Scientist: The target is YuzD, a putative disulfide oxidoreductase from Bacillus subtilis, and the binder is a nanobody. What is the site like?

Target sequence: MMKPVMLSVYGAENVCASCVNMPTAKDTYEWLEAALKRKYPNQPFEMQYIDIHEPPDNEHAKELAEKIRNDEYFYPLVLVEDKIVGEGNPKLKDVYEEMEKHGYTENR

Starting nanobody: QWQLVESGGGLVQAGGSLRLSCTASGFDLDDYWVGWYRQTAGNEREWVAFINYDDYTRYADSVKGRFTISRDNAKNTVYLQMNSLKPEDTAVYYCAAVESSRRDKVHWGQGTPVTVSS

Structure prediction before any mutation:
């Protein structure tokens, strides 16, 4: 089996005094995890949640987190590997299309 | 002109039920995550439940098993069925259509008051 694809969700875990605190980017993460497990039940994938204020120590993640903080992208920002598949609420069709480019097949 | 309108609020005795409705005009709810929130005087709005366009739902712990969120895209409406109501459910209930792109792009309704008497 190929190396599992990484799906990344960039978001912020903060409470805005003038905003709602739900749904959050973690809700998008959990929704996508459930949807992908349902779509590809026998094909493992990996997921990570990246806090835009505490990105991991790699240049790509730091650059994307900075762009989101500077309003160049909207969040949650969703990637399959290095490809952006959603700014905000992703369409499942777009996520599935990118997963399938990496060899994922429905109902395997 | 976009608008969200809540309805179905009122006075009910503890143990009773109410069904709240949130209807949009001027835009389609089927592309939004839609949530119900409630607020008492002097406090921040508390999240109650949300539903997304894939029918993924989440509920606050305080309402799990008692409240059900659903939607009817043909009527451009989201519902909150509230069963086994308690006095602590007393609040003004708001629906909101939440854009994922920016947290400050939330379309709010004007609210519908719910009072649960002992």
């Amino acid at each position: 089996m190929m190396k599992p694809v990484m799906l990344s969700v960039y978001g912020a875990e903060n409470v805005c005094a003038s905003c709602v605190n739900m749904p959050t980017a973690k809700d998008t993460y959990e929704w996508l995890e459930a949807a992908l497990k349902r779509k590809y039940p026998n094909q493992p994938f990996e997921m990570q949640y990246i806090d835009i204020h505490e990105p991991p120590d790699n240049e790509h993640a730091k650059e994307l987190a900075e762009k989101i903080r500077n309003d160049e992208y909207f969040y949650p920002l969703v990637l399959v590997e290095d490809k952006i598949v959603g700014e905000g609420n992703p369409k499942l069709k777009d996520v599935y299309e990118e997963m399938e480019k990496h060899g994922y097949t429905e109902n395997r | 002109q976009w608008q969200l309108v809540e309805s179905g609020g009122g006075l009910v005795q503890a143990g009773g039920s109410l069904r709240l409705s949130c209807t949009a005009s001027g835009f389609d709810l089927d592309d939004y995550w839609v949530g119900w929130y409630r607020q008492t005087a002097g406090n921040e709005r508390e999240w109650v439940a949300f539903i997304n366009y894939d029918d993924y739902t989440r509920y606050a712990d305080s309402v799990k098993g008692r409240f059900t969120i659903s939607r009817d895209n043909a009527k451009n409406t989201v519902y909150l069925q509230m069963n086994s109501l308690k006095p602590e459910d007393t609040a003004v209930y708001y629906c909101a259509a939440v854009e994922s792109s920016r947290r400050d792009k939330v379309h709010w309704g004007q609210g519908t008051p719910v009072t649960v008497s002992s």

Colleague: It combines a helical face, bearing target D27, E30 and W31, with loops around M22, Y75 and N89. All structures and binding outcomes here are computed, not measured. Numbering runs sequentially along each chain, without an antibody scheme.

Initially, binder W33 in CDR1 lies against target P23, D27, T28, W31 and N89. CDR2 surrounds target W31, while the framework meets target V20 and M22. Each mutant is compared with the reference, the best design so far.

Scientist: What does S100V/R103L in CDR3 do?

Colleague: It ranks about the same, so the reference stays. Binder V100 trades packing on target N89 for a hydrogen bond between their backbones, and L103 settles against target T24, A25 and P76. Losses elsewhere, including binder D31's salt bridge to target K91, may offset those gains.

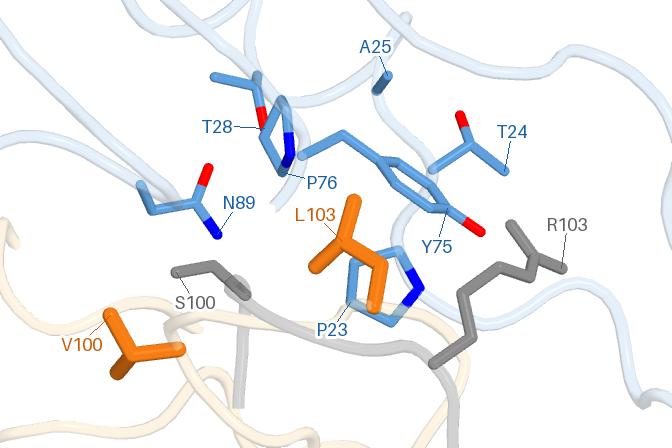
S100V/R103L near target T24, A25, P76 and N89, with old side chains gray, new ones orange and target residues blue. Dashes in these pictures mark polar contacts in a single prediction; only those that persist from model to model count as bonds in the text.

Scientist: And N52L/Y53D in CDR2?

Colleague: That mutant ranks worse. Both positions still touch target W31, and binder D53 adds contact with target L92, but binder W33 and D54 stop packing on W31. Poorer coverage of that large aromatic ring may be the cost.

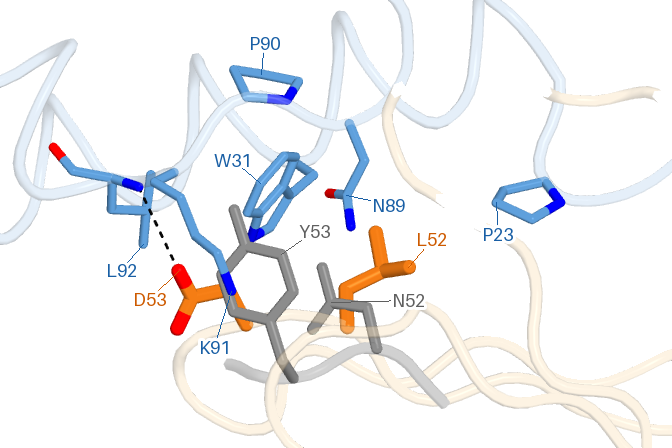
N52L/Y53D beside target W31, P90 and L92.

Scientist: How does W33I/S100T/S101F fare?

Colleague: It comes out behind in the prediction. In CDR3, T100 gains a backbone hydrogen bond to target N89, and F101 reaches target E87, N89 and K91. However, binder I33 retains only target P23 and N89. Isoleucine probably cannot span the surface tryptophan covers, though that substitution isn't isolated.

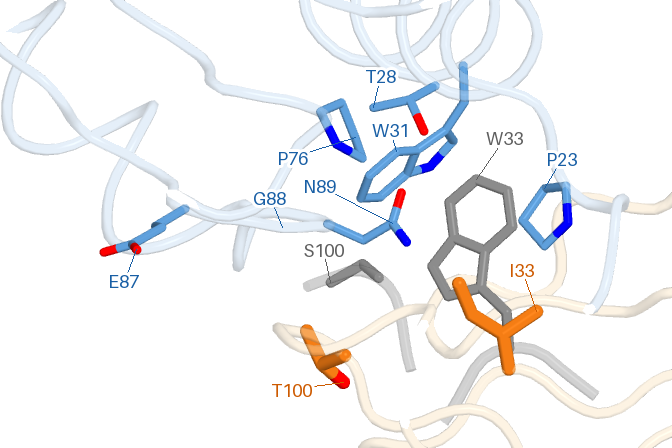
W33I and S100T with target P23, T28, W31 and N89.

Scientist: What about R58K/S100A/R102S?

Colleague: This ranks better and becomes the reference. K58 in CDR2 preserves the salt bridges to target D27 and E30 and adds packing on target M22. Binder A100 hydrogen-bonds to target N89, backbone to backbone, while S102 gives up arginine's contact with target F74. The new contacts may outweigh that loss, but no substitution earns the credit alone.

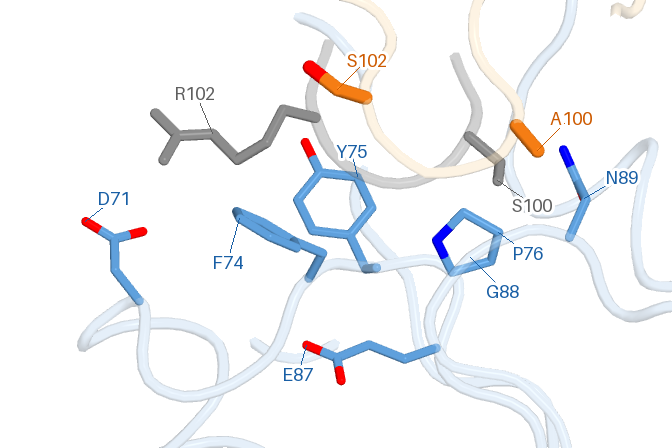
S100A and R102S with target F74, Y75 and N89.

Scientist: From there, what happens with W33L/S101V?

Colleague: It is predicted to weaken binding greatly, and no reliable pose emerges. Binder S101 only grazes the target in the reference, whereas W33 spans helix and loops, so losing the broad ring is the likelier cause.

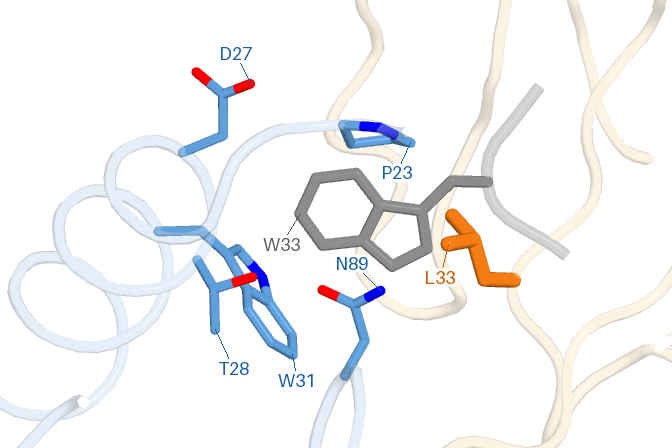
W33L with target P23, D27, W31 and N89.

Scientist: And V34M in CDR1 with V98S in CDR3?

Colleague: The ranking is essentially level, and neither is kept. Binder position 34 has no stable target contact either way. The backbone of binder S98 hydrogen-bonds to target N89, while K58 leaves target M22, possibly an even trade.

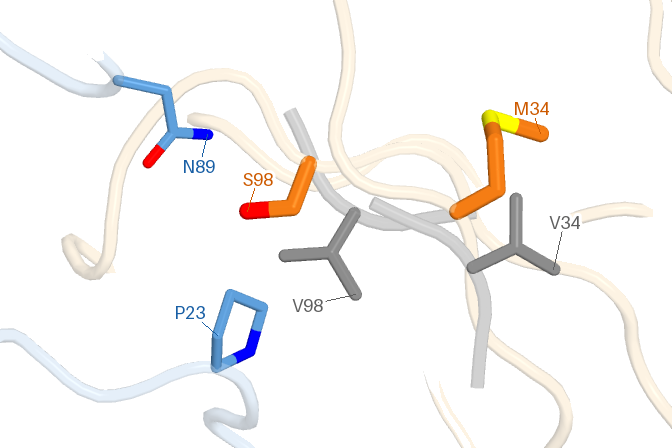
V34M/V98S with target P23 and N89.

Scientist: What does L29I/D54E give?

Colleague: It ranks worse. Position 29 in CDR1 remains off the interface. In CDR2, D54 hydrogen-bonds to target W31 and forms a salt bridge with target R38. The longer glutamate loses both, though it keeps the packing and bonds to target L92's backbone. The pose also shifts, breaking framework contacts with target V20 and M22, which may contribute.

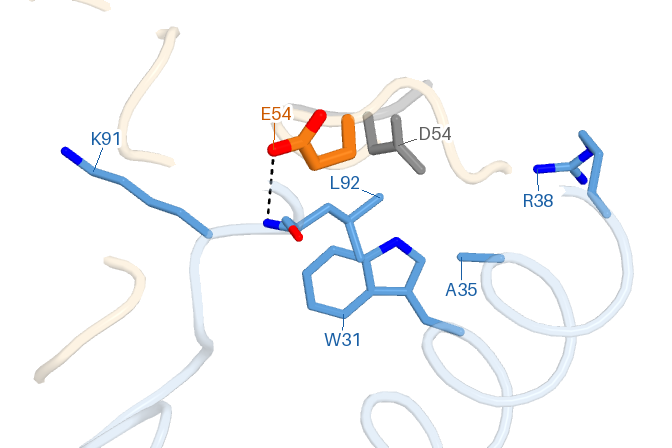
D54E with target W31, R38 and L92.

Scientist: How about F50S/D54Y, both in CDR2?

Colleague: The prediction puts it far behind, without a dependable pose. Serine removes the binder ring that rests on target P23 and D27, and tyrosine puts neutral bulk where an acid pairs with target R38. Either could be responsible.

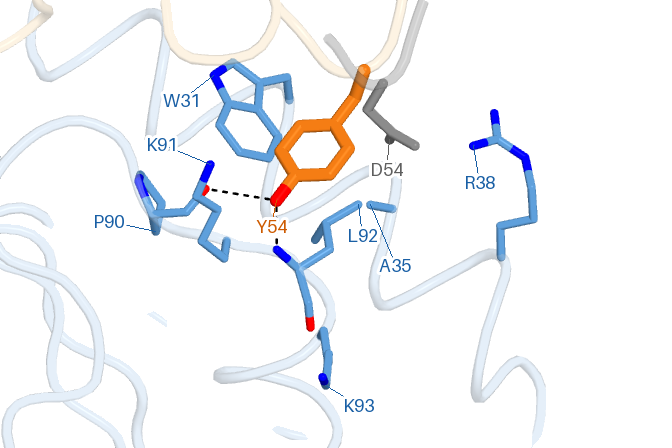
D54Y with target W31, R38, K91 and L92.

Scientist: And D54V/K58R?

Colleague: It ranks far worse, and its placement is too uncertain to read contacts from. Arginine at binder position 58 already pairs with target D27 and E30 in the starting design. Suspicion therefore falls on valine, whose side chain offers neither charge nor hydrogen bonding.

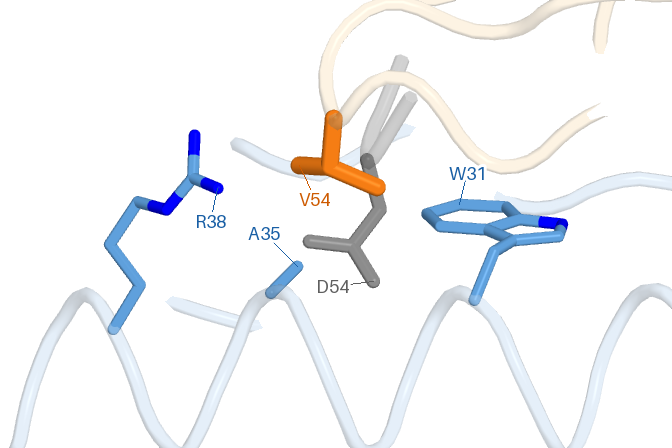
D54V near target W31, A35 and R38, with the old binder laid onto the new pose.

Scientist: V34A/D55G/E99R changes every CDR. What happens?

Colleague: It probably ranks worse, so the reference holds. None of the replaced residues steadily contacts the target, and binder R99 only brushes target N89. Any harm may be indirect, since binder D54 loses its salt bridge to target R38 and K58 loses its packing on target M22.

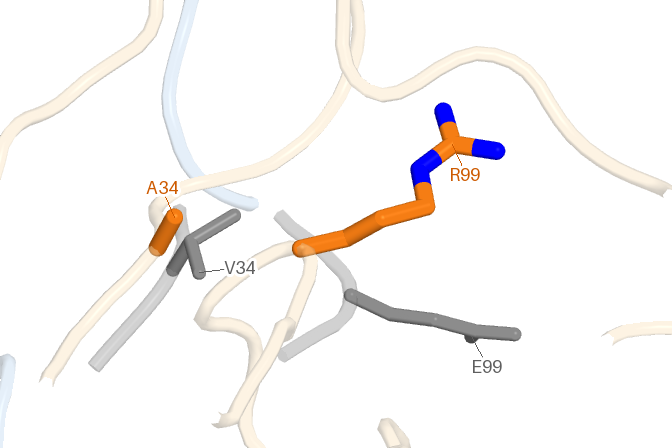
E99R and V34A, with no target residue near enough to draw.

Scientist: What about D54E/D104N/K105E?

Colleague: This one comes out behind. Binder E54 packs on target W31 and L92 without aspartate's polar contacts, and the CDR3 positions hardly engage the target before or after. The nanobody shifts, with its W33 leaving target D27 and its Y37 leaving target V20, which may explain the decline.

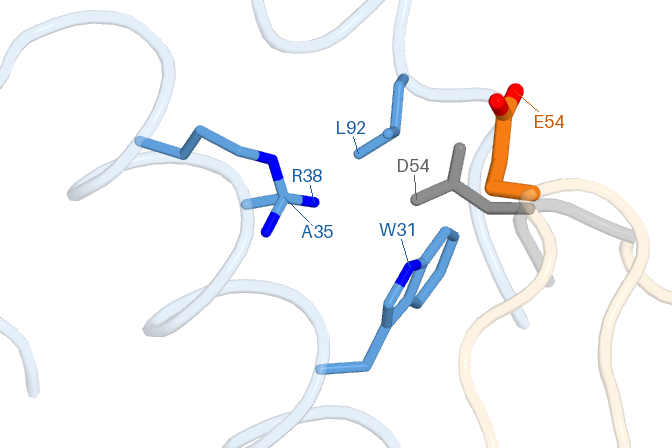
D54E beside target W31, A35, R38 and L92.

Scientist: And Y53P/D54E/D104G?

Colleague: Predicted binding is about unchanged, so these aren't carried forward. Proline gives up binder Y53's packing on target W31 and its hydrogen bonds to the target backbone at N89 and P90. Binder E54 again only packs, G104 makes no lasting contact, and the pose moves. New contacts between binder Y37 and target N21 might compensate, but don't clearly explain the tie.

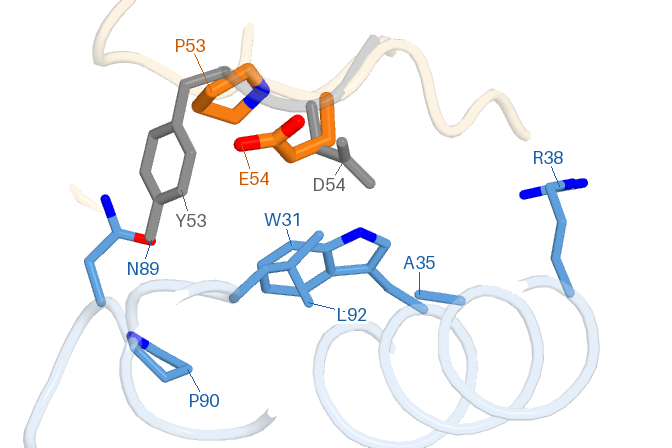
Y53P and D54E with target W31, R38, N89 and P90.

Scientist: How does D54E/V98S do?

Colleague: It comes out ahead and is the new reference. Binder E54 keeps the packing on target W31 and L92 but loses aspartate's hydrogen bond and salt bridge. Binder S98, like valine, merely skims target P23. Elsewhere, binder W33 gains target T28 and W108 loses target V20. These contacts don't explain the gain. Unlike the earlier glutamate mutants, this one shows no notable pose shift, so the accompanying substitutions may matter.

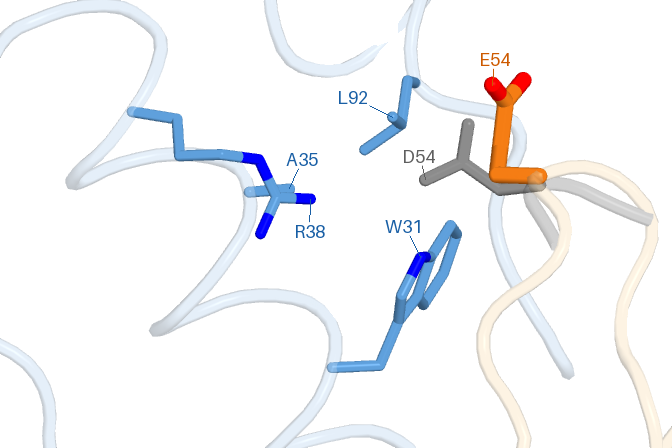
D54E with target W31, R38 and L92.

Scientist: On that reference, what does L29I/E99D do?

Colleague: It is predicted to strengthen binding slightly, and both are kept. Binder I29 still has no steady target contact. In CDR3, E99 only grazes target G88 and N89, whereas D99 hydrogen-bonds to N89 through its own backbone. The shorter acid may help the loop settle, though its effect isn't separated from L29I's.

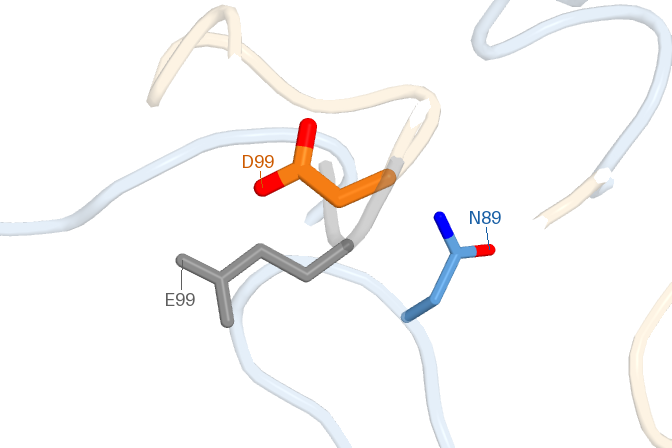
E99D beside target N89.

Scientist: Which design is best overall?

Colleague: That one, carrying L29I/D54E/R58K/V98S/E99D/S100A/R102S. It ranks far better than the start, with a confidently predicted interface.

Final nanobody: QWQLVESGGGLVQAGGSLRLSCTASGFDIDDYWVGWYRQTAGNEREWVAFINYEDYTKYADSVKGRFTISRDNAKNTVYLQMNSLKPEDTAVYYCAASDASSRDKVHWGQGTPVTVSS

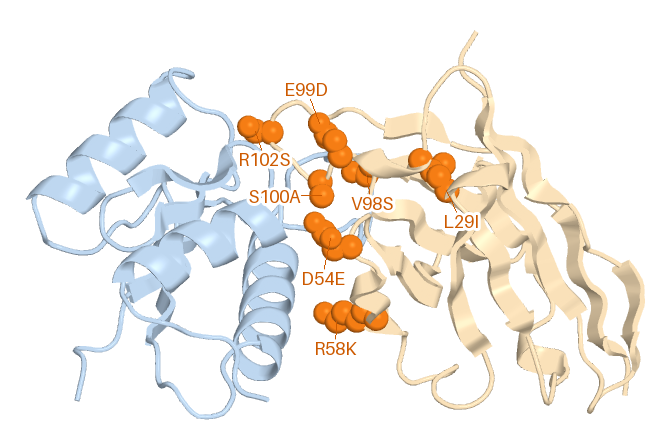
The whole final complex, with the target pale blue, the binder pale orange and side chains that differ from the start as orange spheres.

Scientist: So what does this target want from a binder?

Colleague: The predictions favor an aromatic core, with binder W33 and F50 over target P23 and D27, and W33, N52, Y53 and Y56 around target W31. Binder Y53 is replaceable in at least one combination. They favor a positive residue at binder position 58, facing target D27 and E30, and an acid at 54 against target W31 and L92, with glutamate's success depending on its partners.

In CDR3, the favored design has small residues, with D99 and A100 offering their backbones to target N89. Framework Y37, W47 and W108 cover target N21 and M22.

The predictions argue against aliphatic replacements for binder W33, hydrophobic residues at 54, and the N52L/Y53D pair, and they cast doubt on shrinking F50. Every mutant combines substitutions, so these preferences for individual positions remain inferences.